Student: How does a small helical binder grip a surface where a few greasy side chains lie among acidic groups and exposed backbone? That is the problem at this site on a bacterial dihydrofolate reductase.

Target sequence: MSTISIIAAIADNNAIGKNQQLLWHLPADMKHFKELTMGHAIIMGRKTFESLPNGPLPGRKNVVLTTYPEDFVNCFACESMHDALDLCDQEDEVFVMGGALVYRQALSRADKMYITRVHQTFENADAFFPVVDWEQWEEIEHQDFPADEKNAYPYSFHTYVRKK

Starting design, a 66-residue minibinder: MPKTYEELKEEFERQLRYVGYLVRTLKVAKENPGIFSEEVFLMPLRFYGKKVRELAELREEVRRAA

Backbone model:
Amino acid sequence: MSTISIIAAIADNNAIGKNQQLLWHLPADMKHFKELTMGHAIIMGRKTFESLPNGPLPGRKNVVLTTYPEDFVNCFACESMHDALDLCDQEDEVFVMGGALVYRQALSRADKMYITRVHQTFENADAFFPVVDWEQWEEIEHQDFPADEKNAYPYSFHTYVRKK
Amino acid sequence: MPKTYEELKEEFERQLRYVGYLVRTLKVAKENPGIFSEEVFLMPLRFYGKKVRELAELREEVRRAA
């Protein structure tokens, strides 16, 4: 059975984006994301996929959630999270990235969450991470980092696992 | 709450279109080996078999609801 892992970066006010774009530029988070997901299947919404600057994420098995799968010939597309997870049922670990609707669909199914906490409040966000019942989750790791020349905000990498 | 005949029929047509998409994806994979490795090709192939079985079950549900 596959480990289902959510991967997200969220601000202090739970914001994840605006107008289909991230609210921040954090190269350290981009590297962290790449290191965690490389070689794995990754499920995302259509709008998130279309926001990718270079098309499908290299080295990952891209699965797009959409009601119009016929539009996607160079990657896999599924009409539901259930189908996407079934498509990936031979994978050791399957990652789920945004957007907000996709996170909501995955949350009840997820075994792990890799959360980057961006220590800033972003006003005027229009997309937010779903409300989490944190009593169901145990933090098993985190690392804190200050802002620096390339990363404008302090940030932390957290790993949560669902309690048994 | 059982689905109506119209709801089942619409679901059947939607699933049939999706099975068509999987066939086209398999064809694209066969014609473009640089896009899909042999291991990655097996993902949609295994999934296709599951979806065909589900489609057959759904067709029977439609027949019962008619």
């Amino acid at each position: 059975m596959s480990t289902i892992s959510i991967i997200a970066a969220i601000a202090d006010n739970n914001a994840i984006g605006k107008n289909q774009q991230l609210l921040w530029h954090l190269p350290a988070d981009m590297k962290h994301f790449k290191e965690l997901t490389m070689g794995h299947a990754i499920i995302m919404g259509r709008k998130t996929f279309e926001s990718l600057p270079n098309g499908p994420l290299p080295g990952r098995k891209n699965v797009v959630l959409t009601t119009y799968p016929e539009d996607f010939v160079n990657c896999f597309a599924c009409e539901s999270m259930h189908d996407a997870l079934d498509l990936c049922d031979q994978e050791d670990e399957v990652f789920v990235m945004g957007g907000a609707l996709v996170y909501r669909q995955a949350l009840s199914r997820a075994d792990k969450m890799y959360i980057t906490r961006v220590h800033q409040t972003f006003e005027n966000a229009d997309a937010f991470f779903p409300v989490v019942d944190w009593e169901q989750w145990e933090e098993i790791e985190h690392q804190d980092f200050p802002a620096d020349e390339k990363n404008a905000y302090p940030y932390s990498f957290h790993t949560y696992v669902r309690k048994k | 709450m059982p689905k109506t005949y119209e709801e089942l029929k619409e679901e059947f047509e939607r699933q049939l279109r999706y099975v068509g998409y999987l066939v086209r994806t398999l064809k694209v994979a066969k014609e473009n080996p640089g896009i899909f490795s042999e291991e990655v090709f097996l993902m949609p192939l295994r999934f296709y078999g599951k979806k065909v079985r589900e489609l057959a079950e759904l067709r029977e549900e439609v027949r019962r609801a008619a």

Tutor: It has to cover the nonpolar patches while finding partners for the polar groups it takes away from water. Every effect on binding described here rests on computation, as do the structures, and none is measured. Each variant is compared with the working design, meaning the best one so far.

Student: What happens with Y21F, in the binder's first helix?

Tutor: Tyr21 rests against the target's Pro69, Glu70 and Ala77, and hydrogen bonds to the target backbone at Phe72, Cys75 and Ala77. With phenylalanine, computed binding goes down, and no reliable bound arrangement emerges. Only the hydroxyl is removed, so its hydrogen bonds probably help seat the ring.

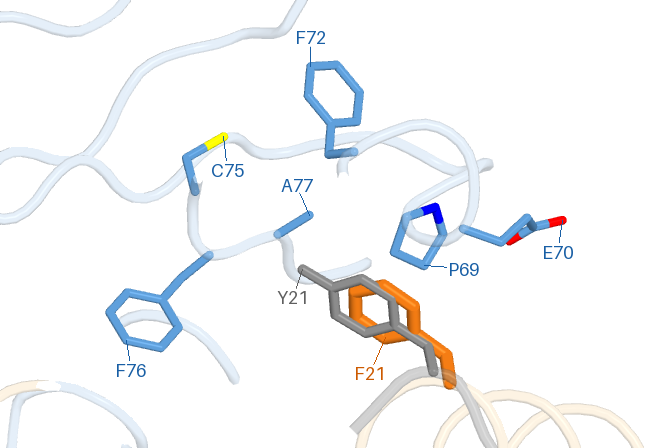
Y21F near target Phe72, Cys75 and Ala77, with the old side chain gray, the new one orange and target residues blue. Each close-up shows one of several predicted models, with close polar atoms joined by dashes; the text counts only contacts that most of the models share.

Student: And P44F with F47A, in the second helix?

Tutor: Binder Pro44 touches target Phe76, while binder Phe47 lies across the target's Asp83, Asp86 and Leu87. The pair scores below the working design. Its placement is uncertain, and either lost coverage of Leu87 or crowding near Phe76 could be responsible.

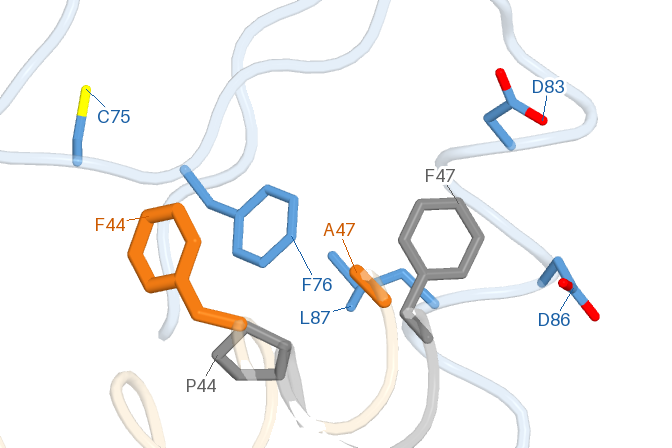
P44F and F47A with target Phe76, Asp83, Asp86 and Leu87.

Student: What about Y21I together with R46M?

Tutor: This replaces the backbone-bonding tyrosine and the second helix's Arg46, which leans on target Gln90. The modelled interaction gets much weaker, with no dependable pose. Isoleucine has neither ring nor hydroxyl, a plausible cause, though the arginine's loss may contribute.

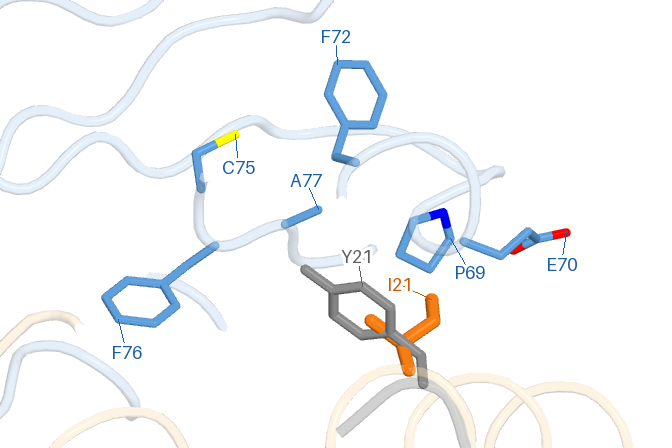
Y21I laid onto the earlier design's pose, near target Pro69, Glu70 and Ala77.

Student: How do Y18I and V28M fare?

Tutor: Both sit in the first helix. Tyr18 contacts the target's Pro69, Cys78 and Glu79 and hydrogen bonds to its Ala77 backbone, whereas Val28 only grazes target Val73. Computed binding goes down sharply, and the binder cannot be placed with confidence. Tyr18 has more to lose, but this pair cannot separate the two effects.

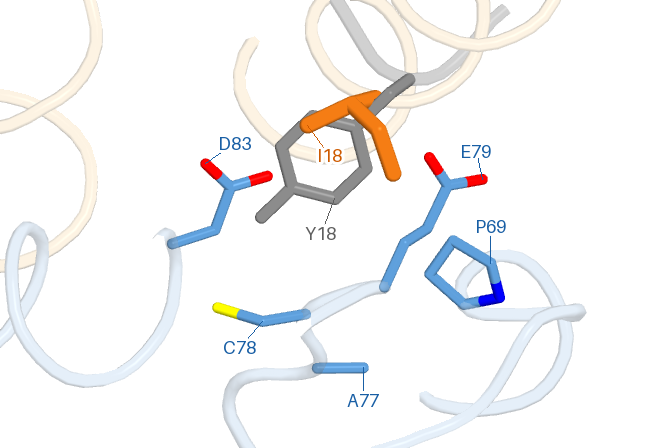
Y18I superimposed on the earlier design's pose, beside target Pro69, Ala77, Cys78 and Glu79.

Student: What does Y21W do alongside R24H?

Tutor: Binder Tyr21 makes the backbone bonds already described, and Arg24, a turn further along, just brushes target Glu70. This variant is expected to be a weaker binder. Its contacts are unresolved, but tryptophan's different shape and donor position probably cannot reproduce tyrosine's hydrogen bonds. The histidine's share is unknown.

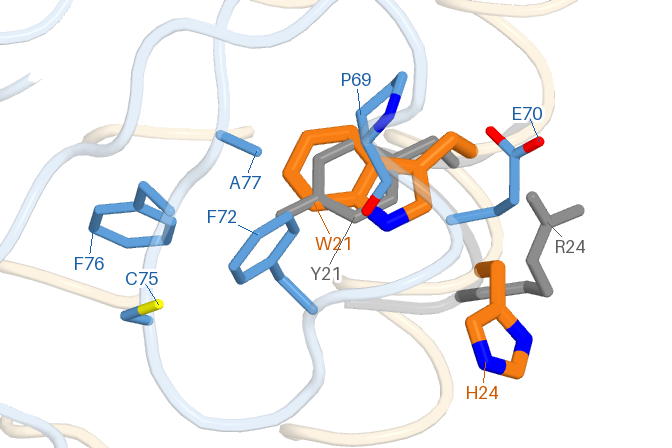
Y21W and R24H with target Pro69, Glu70, Phe72 and Ala77.

Student: And Y18R alone?

Tutor: Binder Tyr18 lies against target Pro69 and Glu79 while bonding to the target backbone. Arginine there scores far below the working design and yields no trustworthy pose. A positive charge near a glutamate sounds attractive, but it apparently cannot replace a flat ring tipped with a hydroxyl. That reading also fits the isoleucine variant.

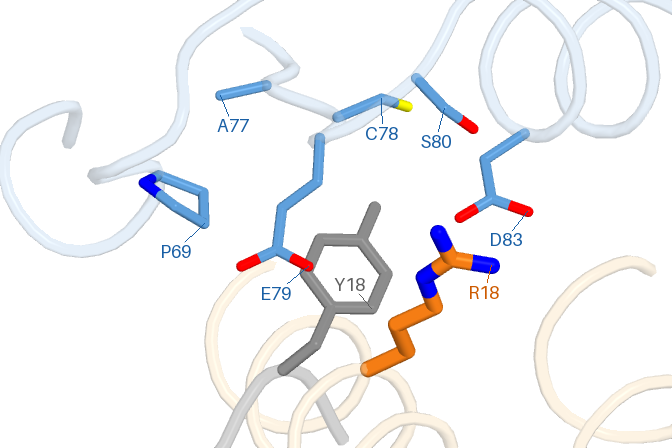
Y18R among target Pro69, Ala77, Glu79 and Asp83.

Student: What comes of F47N?

Tutor: Binder Phe47 covers the target helix at Asp83, Asp86 and Leu87. With asparagine, the modelled interaction gets far weaker, and the bound position is unclear. A short polar amide probably leaves that leucine poorly covered.

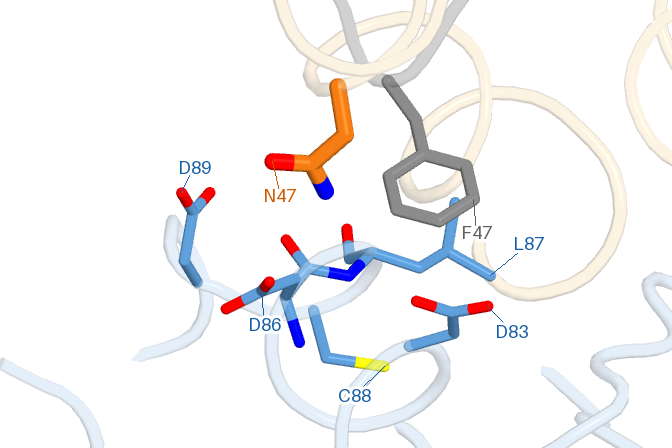
F47N overlaid on the earlier design's pose, with target Asp83, Asp86 and Leu87.

Student: How about R46L with F47T?

Tutor: These binder neighbours meet the target at Gln90 and around Leu87, respectively. Computed binding goes down steeply, leaving no firm pose to inspect. Threonine is probably too small to stand in for the ring, although the two mutations are not separated.

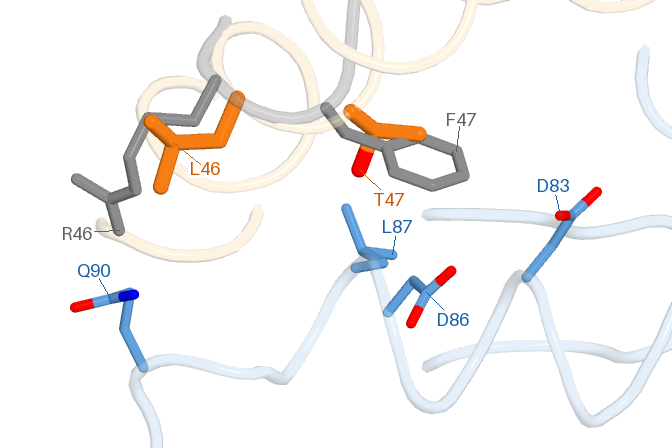
R46L and F47T laid onto the earlier design's pose, near target Asp86, Leu87 and Gln90.

Student: What happens with V40W?

Tutor: Val40, in the second helix, touches target Lys61 and Phe76. Computed binding goes up, and this variant becomes the working design. Trp40 keeps both partners and reaches target Asn62, so its broad ring probably covers more of these strands. Elsewhere, binder Phe36 gains target Cys75, binder Glu39 gains target Lys61, and binder Met43 trades target Phe76 for Glu91. The salt bridge from binder Lys50 to target Asp86 is lost.

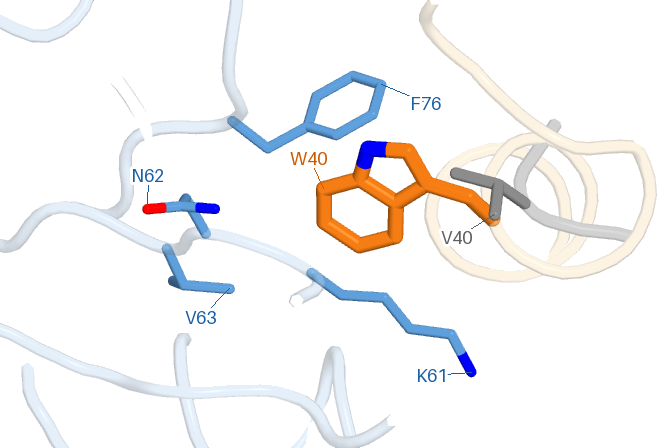
V40W with target Lys61, Asn62, Val63 and Phe76.

Student: From there, what do Y21F and W40F do?

Tutor: They remove the hydroxyl that bonds to the target backbone and shrink the ring lying on target Lys61, Asn62 and Phe76. The result is expected to be a much weaker binder, and its placement is unreliable. Y21F is already unfavorable alone in the starting design, so the cost of W40F itself remains open.

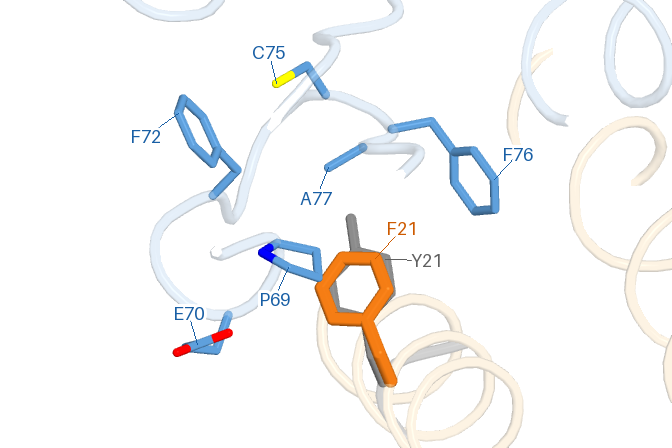
Y21F beside target Pro69, Phe72, Cys75 and Ala77.

Student: And F47N with Trp40 in place?

Tutor: Binder Phe47 still sits on target Asp83, Asp86 and Leu87. The variant scores far below the working design, again without a convincing pose. The tryptophan seemingly cannot make up for losing this separate patch.

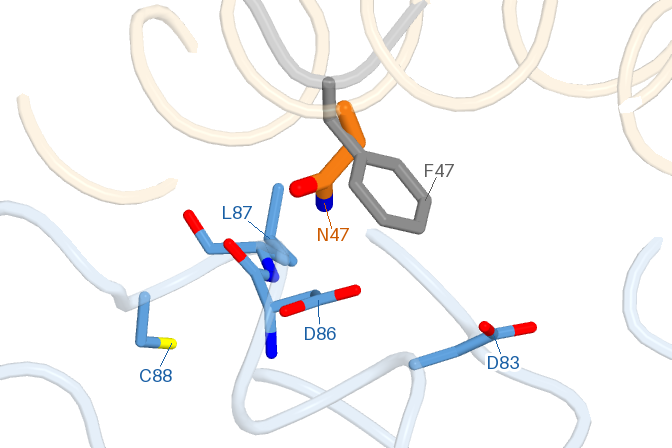
F47N superimposed on the earlier design's pose, by target Asp83, Asp86, Leu87 and Cys88.

Student: What about R46S and K50D?

Tutor: Binder Arg46 touches target Gln90. Lys50, a turn along the same helix, now hydrogen bonds to the backbone of target Asp86 and forms a salt bridge with target Asp89. The modelled interaction gets much weaker. Neither new residue holds a steady target contact, binder Tyr18 loses target Glu79, and binder Met43 loses target Lys61. Shorter reach and an added negative charge facing acidic groups are both plausible causes.

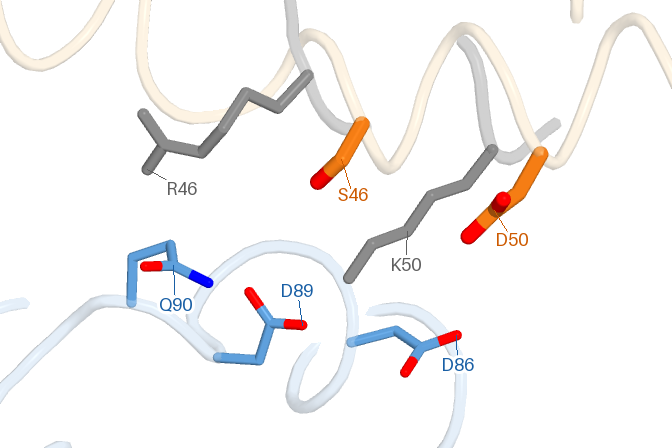
R46S and K50D with target Asp86, Asp89 and Gln90.

Student: How does R14L with F47W turn out?

Tutor: Arg14, in the first helix, forms a salt bridge with target Glu79, and binder Phe47 covers the patch at target Leu87. Together the mutations are expected to hurt badly. With no reliable pose the cause is uncertain: a charge pair is gone, and tryptophan may be too bulky here.

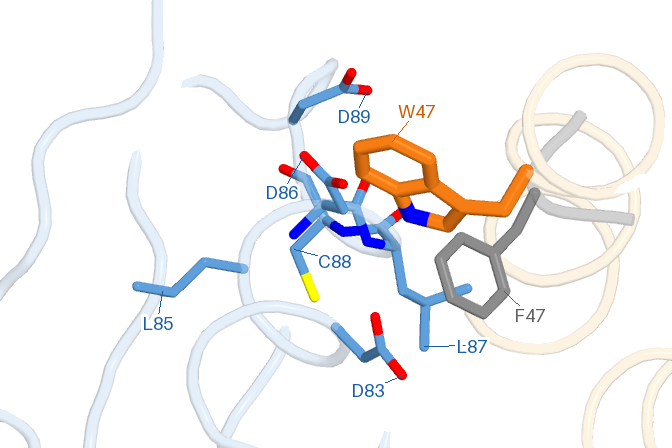
F47W laid onto the earlier design's pose, near target Asp83, Asp86 and Leu87.

Student: And R24Y with F47H?

Tutor: Binder Arg24 makes only glancing contact with target Glu70, while binder Phe47 lies on the target helix. Computed binding goes down a long way, and the geometry is unresolved. Histidine keeps a ring but is smaller and more polar, which probably suits target Leu87 poorly. R24Y may also matter.

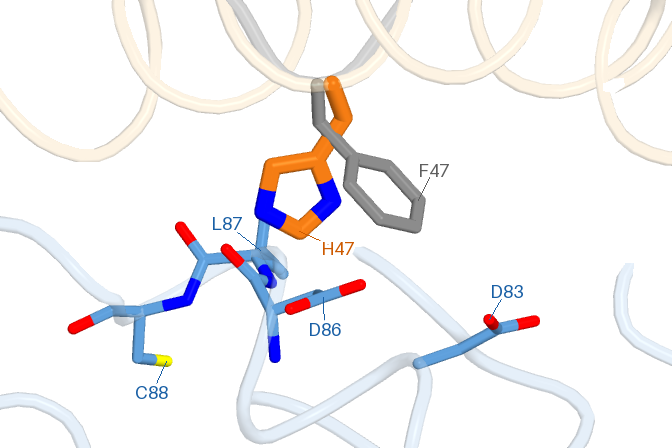
F47H overlaid on the earlier design's pose, with target Asp83, Asp86 and Leu87.

Student: What do Y21Q and K51Q give?

Tutor: Binder Tyr21 bonds to the target backbone, and Lys51, in the second helix, pairs with target Asp83. This variant scores far below the working design and has no settled placement. Glutamine can hydrogen bond, but it supplies neither tyrosine's rigid ring nor lysine's charge, and either loss could count.

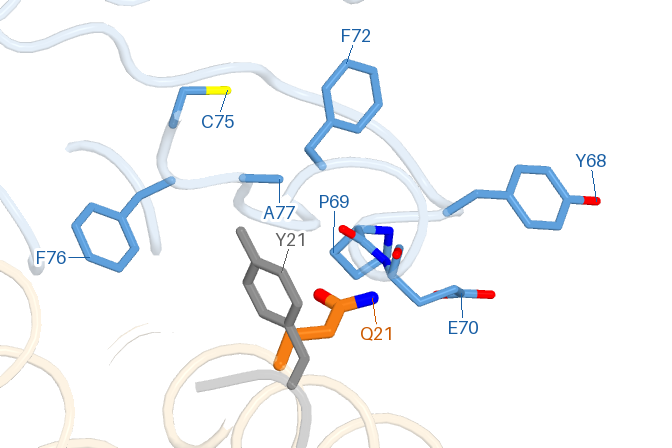
Y21Q superimposed on the earlier design's pose, among target Pro69, Phe72, Cys75 and Ala77.

Student: How about L42E with P44L?

Tutor: Both are in the second helix, where Leu42 has no lasting target contact and Pro44 now touches target Phe76 and Leu87. The modelled interaction gets much stronger, so both mutations join the working design. Glu42 makes no steady contact either, and Leu44 touches only Phe76. Binder Tyr21 and Leu22 gain contact with that same target ring as binder Phe36 loses it, and binder Trp40 trades target Asn62 for Val63. The direct contacts hardly explain so large a change. Replacing proline may regularize the helix, and glutamate may suit an exposed position, but neither mutation is isolated.

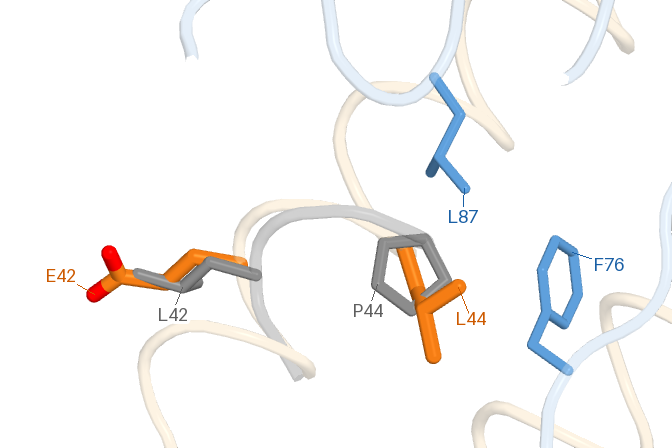
L42E and P44L with target Phe76 and Leu87.

Student: Where does that leave the design?

Tutor: That variant is the best overall. It carries V40W, L42E and P44L, has a confidently predicted interface, and is expected to be a much stronger binder than the start.

Final sequence: MPKTYEELKEEFERQLRYVGYLVRTLKVAKENPGIFSEEWFEMLLRFYGKKVRELAELREEVRRAA

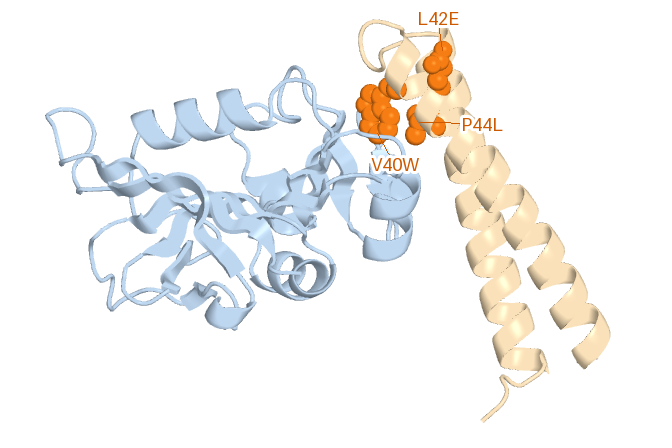
The whole final complex, with the target pale blue, the binder pale orange and the side chains changed by V40W, L42E and P44L as orange spheres.

Student: So what does this target want from a binder?

Tutor: The predictions favor tyrosines at binder positions 18 and 21, with rings against target Pro69 and hydrogen bonds to the exposed backbone around Ala77. They favor a nonpolar cover over target Phe76 and Leu87, with tryptophan at binder position 40 and phenylalanine at 47, joined by binder Leu22, Met43 and Leu44. The evidence for Leu44 comes only in company with Glu42.

Around that core, the favored design meets acid with base: binder Arg14 pairs with target Glu79, binder Lys50 with target Asp86 and Asp89, and binder Lys51 with target Asp83. Their individual worth is less certain, because each is changed only alongside another mutation. The predictions argue against replacing either tyrosine, even with phenylalanine at 21, against a small or polar residue at 47, and, more tentatively, against tryptophan at 47 or trading away the long positive side chains that face the target's acidic rim.